# A minibinder for an anti-sigma factor antagonist

The target was an anti-sigma factor antagonist from Spirochaetales.

Target sequence: MELKIRKQGEIYIIDVSGDMDLYNTNQLKELFMKMLAKNIERFIINLENVSYIDSSGVGTLINIFSTVKQKNLKFYLANVHGTTKKVLELTKLMGFFPIAPSVEEALGAMQ

Starting binder sequence: NSFSAAEQRYFIRRALRLFKVDIKRAAKKGKSKKELKDAIKLYRKNMKEDFGESEEVDKFLDELLEVVDQ

A model of the two together, with the target as the first chain:
Amino acid sequence: MELKIRKQGEIYIIDVSGDMDLYNTNQLKELFMKMLAKNIERFIINLENVSYIDSSGVGTLINIFSTVKQKNLKFYLANVHGTTKKVLELTKLMGFFPIAPSVEEALGAMQ
Amino acid sequence: NSFSAAEQRYFIRRALRLFKVDIKRAAKKGKSKKELKDAIKLYRKNMKEDFGESEEVDKFLDELLEVVDQ
């Protein structure tokens, strides 16, 4: 798993690349917690380059969104496609997350 | 603004079902019993850290651990 942070105004974009699985998903959680500690309040998780996601990856996305809701912050998933989309559909979680088709649309929804 | 207890229970149950599929797939790909048991232990730790203690989760994972051990 590779993670990159971008900033657009006060909105932070986490670009996730590779697989999200039991053995690497804590990297994303640790980054998110560090960003919270720096008082970041608006997040986009960009899944464009995610190849595969397992139950641990899904659990991390759920945990992040739950934390954002608890703290009354802003959150979007962007570019849910391919295998990631299939997993979220099969688990009936697509309607739960705020999802945008692109980072640009997620940015627009958060302005 | 936080998840309701019902919403969290819903997610946990979906995650557990997917994890069982992941374990069965790993077994078919030739992962050893030790590797599968270690994955279940790590998953249990992560679920506890992320969502807190849950008797439902522990029971599900104990049952899965028994299946793997056979």

All structures and binding outcomes described here were predicted by computation rather than measured.

## R25H/Y43F

When introduced into the starting binder, R25H/Y43F impaired predicted binding. H25 lost the arginine's marginal contact with target Y52, while F43, in the binder's second helix, still lay against target L22 and S55. These small differences did not explain the decline. The starting binder remained the template, the best design so far, from which the next mutant was made.

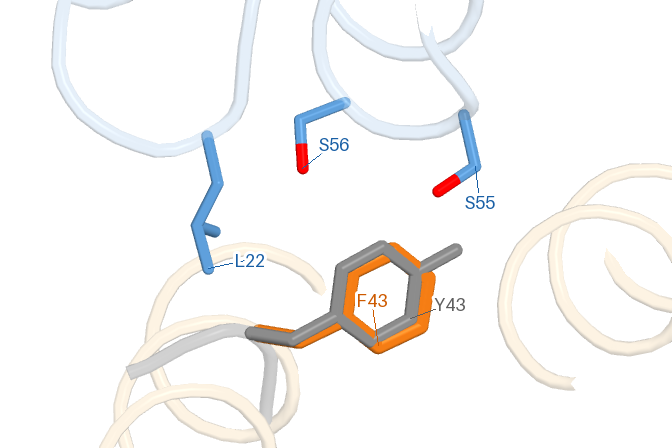
Binder mutation Y43F, with the old side chain in gray, the new one in orange and target L22, S55 and S56 in blue. The close-ups each come from a single predicted structure, whose polar contacts are dashed; the discussion ignores those that don't recur across predictions.

## F11Y/L18F

With F11Y/L18F, modelled binding came out weaker than for the template. In the binder's first helix, Y11 kept the contacts with target I62, L93 and F96, and F18 added target D54 and V87 to S55, V58 and T91. A hydroxyl among nonpolar groups or crowding by the larger F18 may have outweighed the wider contact.

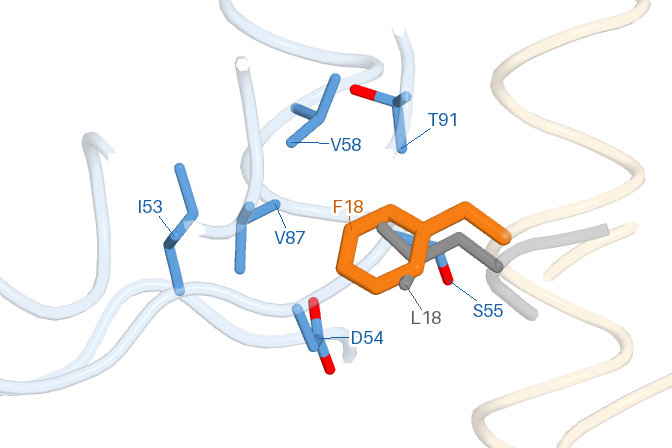
Binder mutation L18F beside target D54, S55, V58, V87 and T91.

## S2H/F19Q

The S2H/F19Q mutant had a predicted affinity similar to the template's and was not retained. In the binder's N-terminal loop, H2 only grazed target K69 and Q70, whereas serine had rested against Q70. Binder Q19 replaced a packing contact with target S55 by a hydrogen bond. The effects may have been small or may have cancelled.

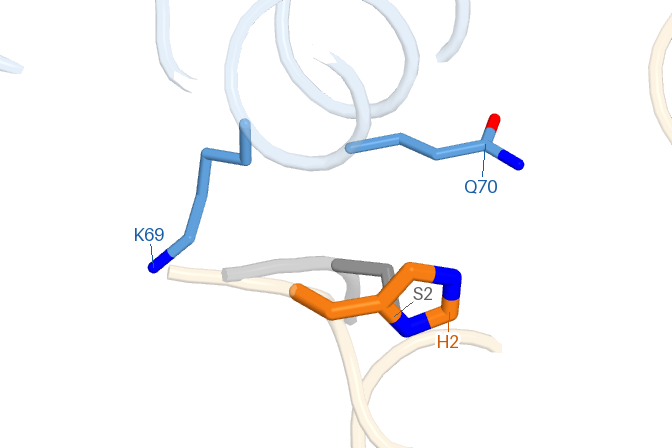
Binder mutation S2H with target K69 and Q70.

## F3Y/E7I/R14Y/R25Q

Introducing F3Y/E7I/R14Y/R25Q weakened computed binding. Binder Y3 kept target K69 but lost F65 and S66, and binder S2 and Q25 lost touch with target Q70 and Y52, respectively. There were apparent gains: binder I7 reached target F96, R14Y removed a positive charge near target K92, and the second helix formed polar bonds to target N26 and K29. Loosening of the loop possibly cost more than these returned.

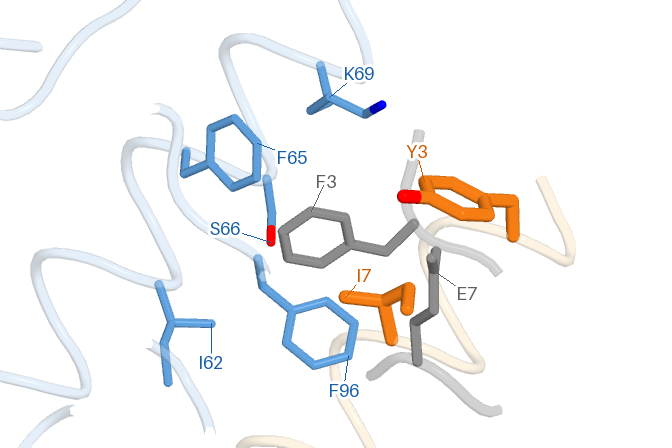
Binder mutations F3Y/E7I near target F65, S66, K69 and F96.

## F3Y/L42K/D50E

With F3Y/L42K/D50E, predicted binding was far weaker than for the template, and the binder could not be placed reliably. Binder L42 had covered target L22 and Y23, D50 had formed a salt bridge with target K29, and F3 had lain along target F65, S66 and K69. A charge at the hydrophobic L42 contact was a plausible liability, though it was not tested alone.

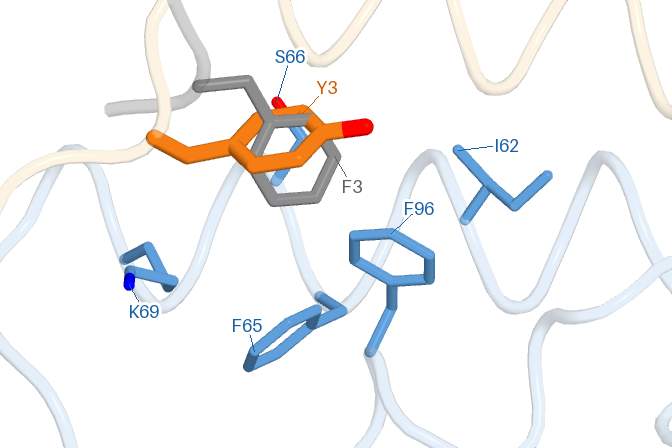
Binder mutation F3Y with target I62, F65, S66, K69 and F96.

## S2Y/L42I/Y43L/N46R

The S2Y/L42I/Y43L/N46R mutant had a much lower computed affinity than the template and gave no dependable bound structure. Binder L42, Y43 and, marginally, N46 had all met target L22, while S2 had contacted target Q70. Reshaping neighbouring turns of the second helix may have spoiled the fit around that target leucine.

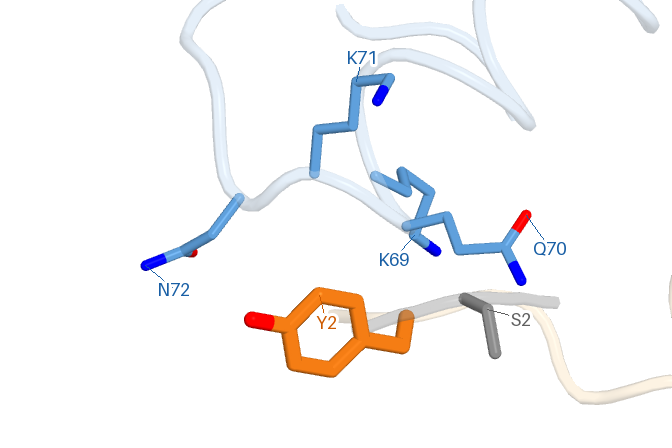
Binder mutation S2Y with target K69, Q70, K71 and N72.

## S2A/D22E

Placed in the template, S2A/D22E improved predicted binding. Binder E22, in the first helix, preserved the hydrogen bonds to the backbone and side chain of target S55 and now also nestled against target D54 and S55. Its extra methylene probably allowed a closer fit despite the like charge of D54, although the mutations were not separated. Binder A2 lost target Q70, and L18 lost target T91. This mutant became the template.

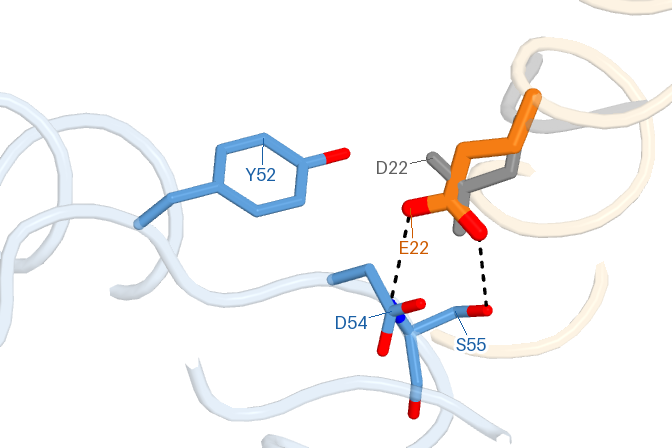
Binder mutation D22E beside target Y52, D54 and S55.

## F3P/A39L/D50R/F51I

With F3P/A39L/D50R/F51I, modelled binding fell far below that of the new template, and the binding geometry was uncertain. The mutant lacked the F3 and F51 rings, which between them had covered target I62, N63, F65 and F96. It also put a positive residue where binder D50 had paired with target K29. Either change could have been damaging, and the effect of enlarging binder A39, at the fringe of target L22 and Y23, was unresolved.

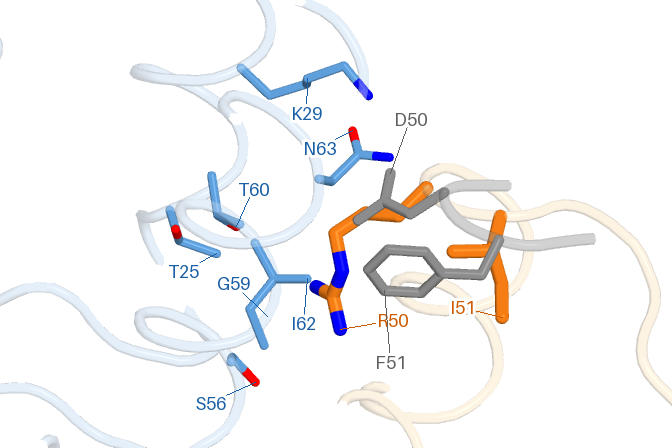
Binder mutations D50R/F51I with target K29, G59, I62 and N63.

## Q8F/Y10H

The predicted affinity of Q8F/Y10H was about that of the template, which stayed in place. Binder F8 turned a glancing contact with target S66 into a fuller one, while H10 gave up the tyrosine's contact with target K92. The gain may simply have offset the loss.

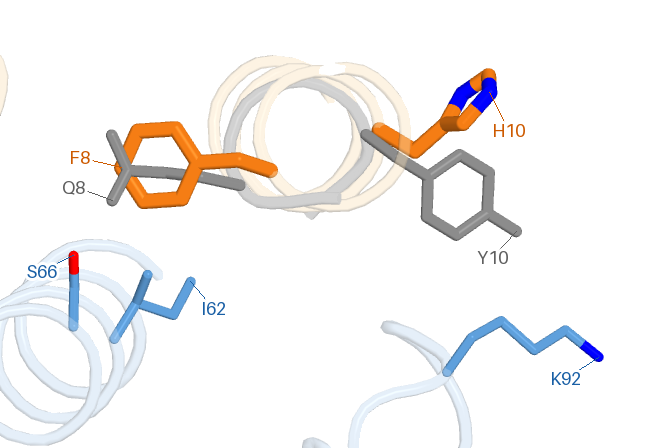
Binder mutations Q8F/Y10H near target I62, S66 and K92.

## F3L/E7R/F11L/L18A

Introducing F3L/E7R/F11L/L18A severely impaired computed binding. Binder L3 lost target I62, F65 and K69, and L11 lost target K92. Binder R7 only skimmed target F96, A18 scarcely reached target S55, and R14 slipped off target T91. The smaller side chains at positions 3, 11 and 18 probably left the target's nonpolar surface poorly covered.

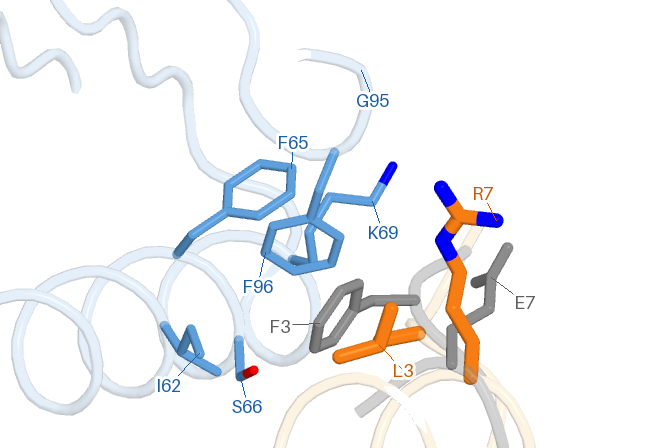
Binder mutations F3L/E7R with target I62, F65, S66, K69 and F96.

## Y10N/F19S/Y43Q/F51Y

With Y10N/F19S/Y43Q/F51Y, binding was predicted to be far weaker than for the template, and no trustworthy complex emerged. Polar side chains replaced the binder rings that had met target K92, L22 and S55, and F51 acquired a hydroxyl where it had adjoined target I62 and N63. Lost aromatic packing was a likely cause, but no single position could be blamed.

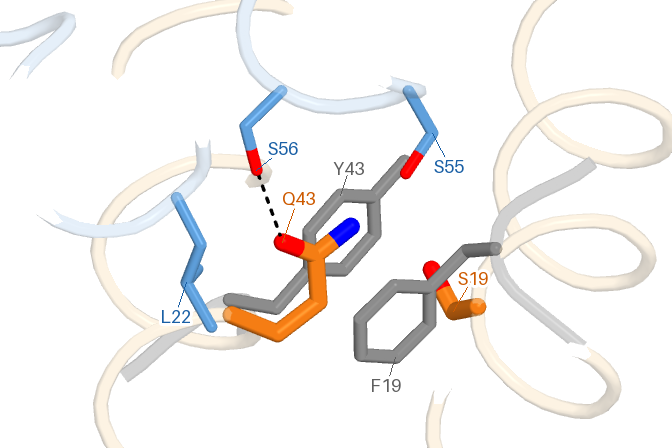
Binder mutations F19S/Y43Q with target L22, S55 and S56.

## Y10E/L18S/N46V

The Y10E/L18S/N46V mutant had a lower modelled affinity than the template. Binder E10 and S18 lost hold of target K92 and S55, respectively, and V46 traded a hydrogen bond to target N26 for nonpolar contact with target L22. The binder also shifted, its F11 leaving target F96 for V58 and G59, and its F3 leaving target F65 for L93. The original side chains may have helped to hold it in register.

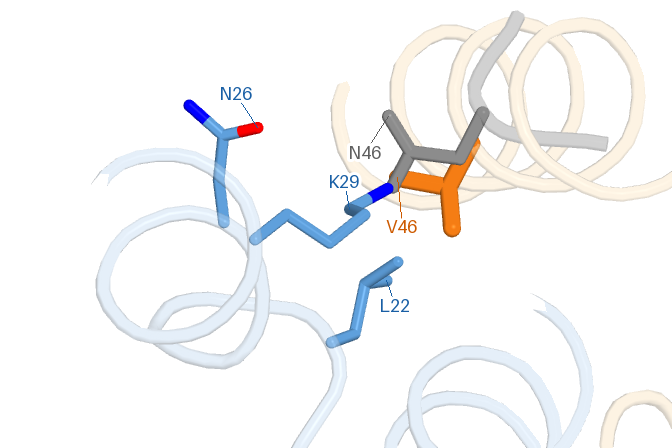
Binder mutation N46V beside target L22, N26 and K29.

## F3R/E7D/F11Y/E22Q

When introduced into the template, F3R/E7D/F11Y/E22Q greatly reduced predicted binding. Binder R3 and D7 made no lasting contact, although both predecessors had touched target F96. Binder Y11 stayed on the hydrophobic patch, and Q22 kept the hydrogen bond to the backbone of target S55 but not to its side chain. Loss of the broad F3 contact probably contributed, and new first-helix contacts with target S55 and T91 did not compensate.

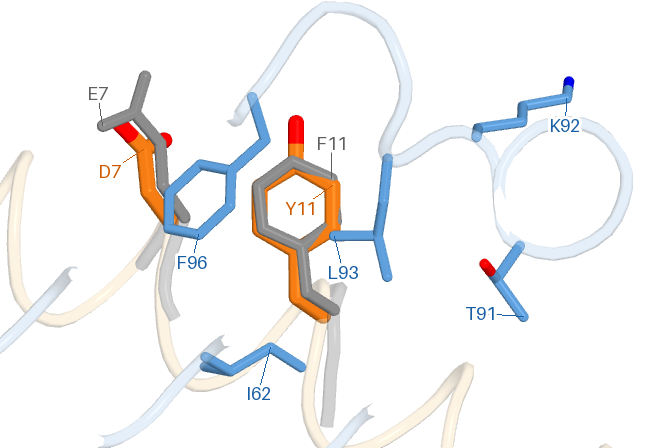
Binder mutations E7D/F11Y near target I62, K92, L93 and F96.

## N1Y/N46K

With N1Y/N46K, computed binding came out weaker than for the template. Binder position 1 still only brushed target K69. Binder K46 exchanged the hydrogen bond to target N26 for one to T60 and lay along target T25 and S56. Drawing a charged group out of water into the interface may have cost more than these contacts provided.

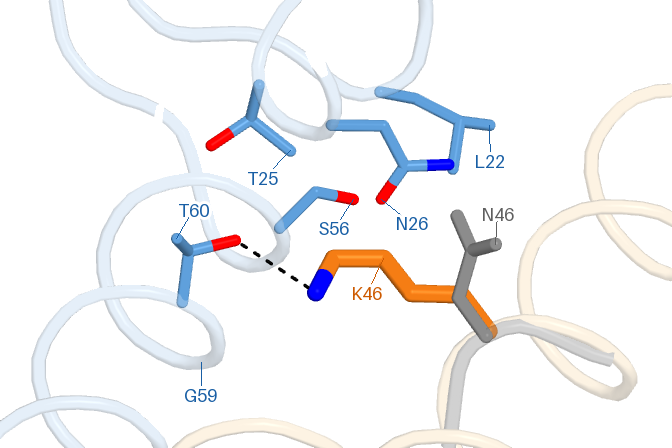
Binder mutation N46K with target T25, N26, S56 and T60.

## N1S/A15L/A39M

The N1S/A15L/A39M mutant had a far higher predicted affinity than the template and replaced it. Binder A15 had hardly reached target S55, whereas leucine extended from the first helix over target S55, V58 and G59. A glycine leaves room on a helix surface, which the leucine probably filled. Binder M39 also settled against target L22, and S1 and the backbone of A2 hydrogen-bonded to target S66, so the gain could not be assigned to one mutation.

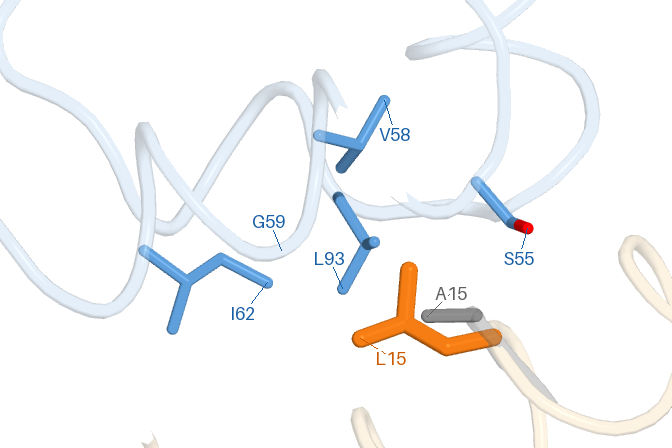
Binder mutation A15L with target S55, V58, G59, I62 and L93.

## Y10F/F11Q/R14Q/K24Q

Added to this template, Y10F/F11Q/R14Q/K24Q improved modelled binding and was retained. Binder F10 lost a hydrogen bond to the backbone of target K92 but lay against K92, L93 and F96, while Q11 preserved the contacts with target I62, L93 and F96. Binder Q14 reached target L93 and plausibly relieved repulsion from K92, whereas position 24 stayed out of contact. Target S55 gained hydrogen bonds from binder Y43 and the L15 backbone, as its side chain lost the one from binder E22.

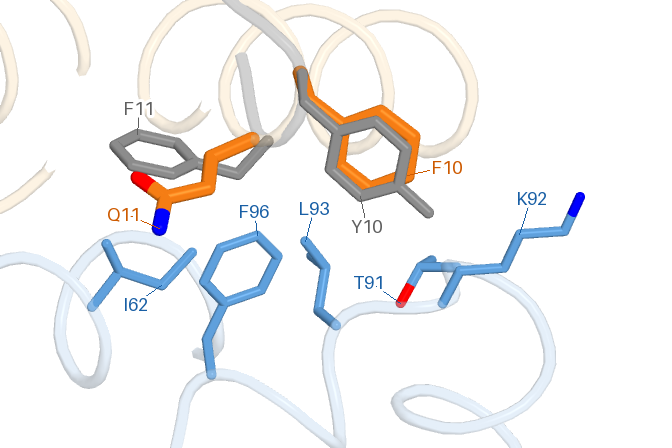
Binder mutations Y10F/F11Q beside target I62, K92, L93 and F96.

## What the target wants from a binder

The best design combined S2A/D22E, N1S/A15L/A39M and Y10F/F11Q/R14Q/K24Q. It was predicted to bind far better than the starting binder, through a confidently modelled interface.

Final binder sequence: SAFSAAEQRFQIRQLLRLFKVEIQRAAKKGKSKKELKDMIKLYRKNMKEDFGESEEVDKFLDELLEVVDQ

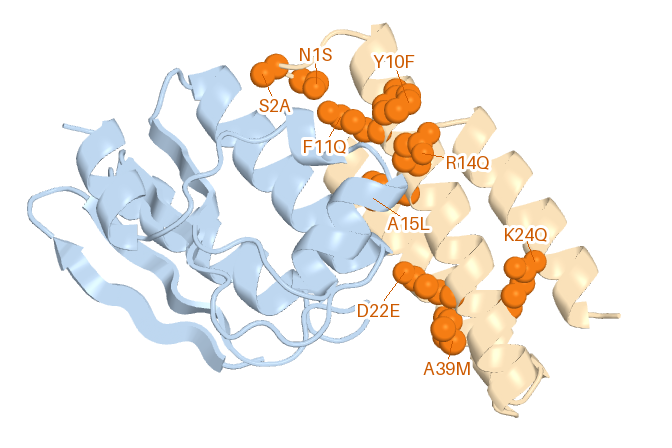
The final complex, with the target in pale blue, the binder in pale orange and side chains that differ from the start as orange spheres.

The predictions favored broad, largely nonpolar coverage of target V58, G59, I62, F65, L93 and F96, supplied by phenylalanines at binder positions 3, 10 and 51 and leucine at 15. Position 11 accepted glutamine, and position 14 did well with a neutral residue near target K92. Binder L18 covered target S55 and T91, while M39, L42 and Y43 formed a hydrophobic cluster around target L22.

The favored polar contacts joined binder E22 and Y43 to target S55, binder S1 to target S66, binder N46 to the backbone of target L22, and the acidic binder residues E49 and D50 to target K29.

Mutants that replaced binder F3, L18, L42, Y43, D50 or F51, or that carried tyrosine at 11 or a positive charge at 46, were all predicted to bind more weakly. Because mutations always came in groups, these preferences remained inferences. Overall, the predictions favored keeping those anchors and lengthening short side chains that already faced the target, as at binder positions 15, 22 and 39.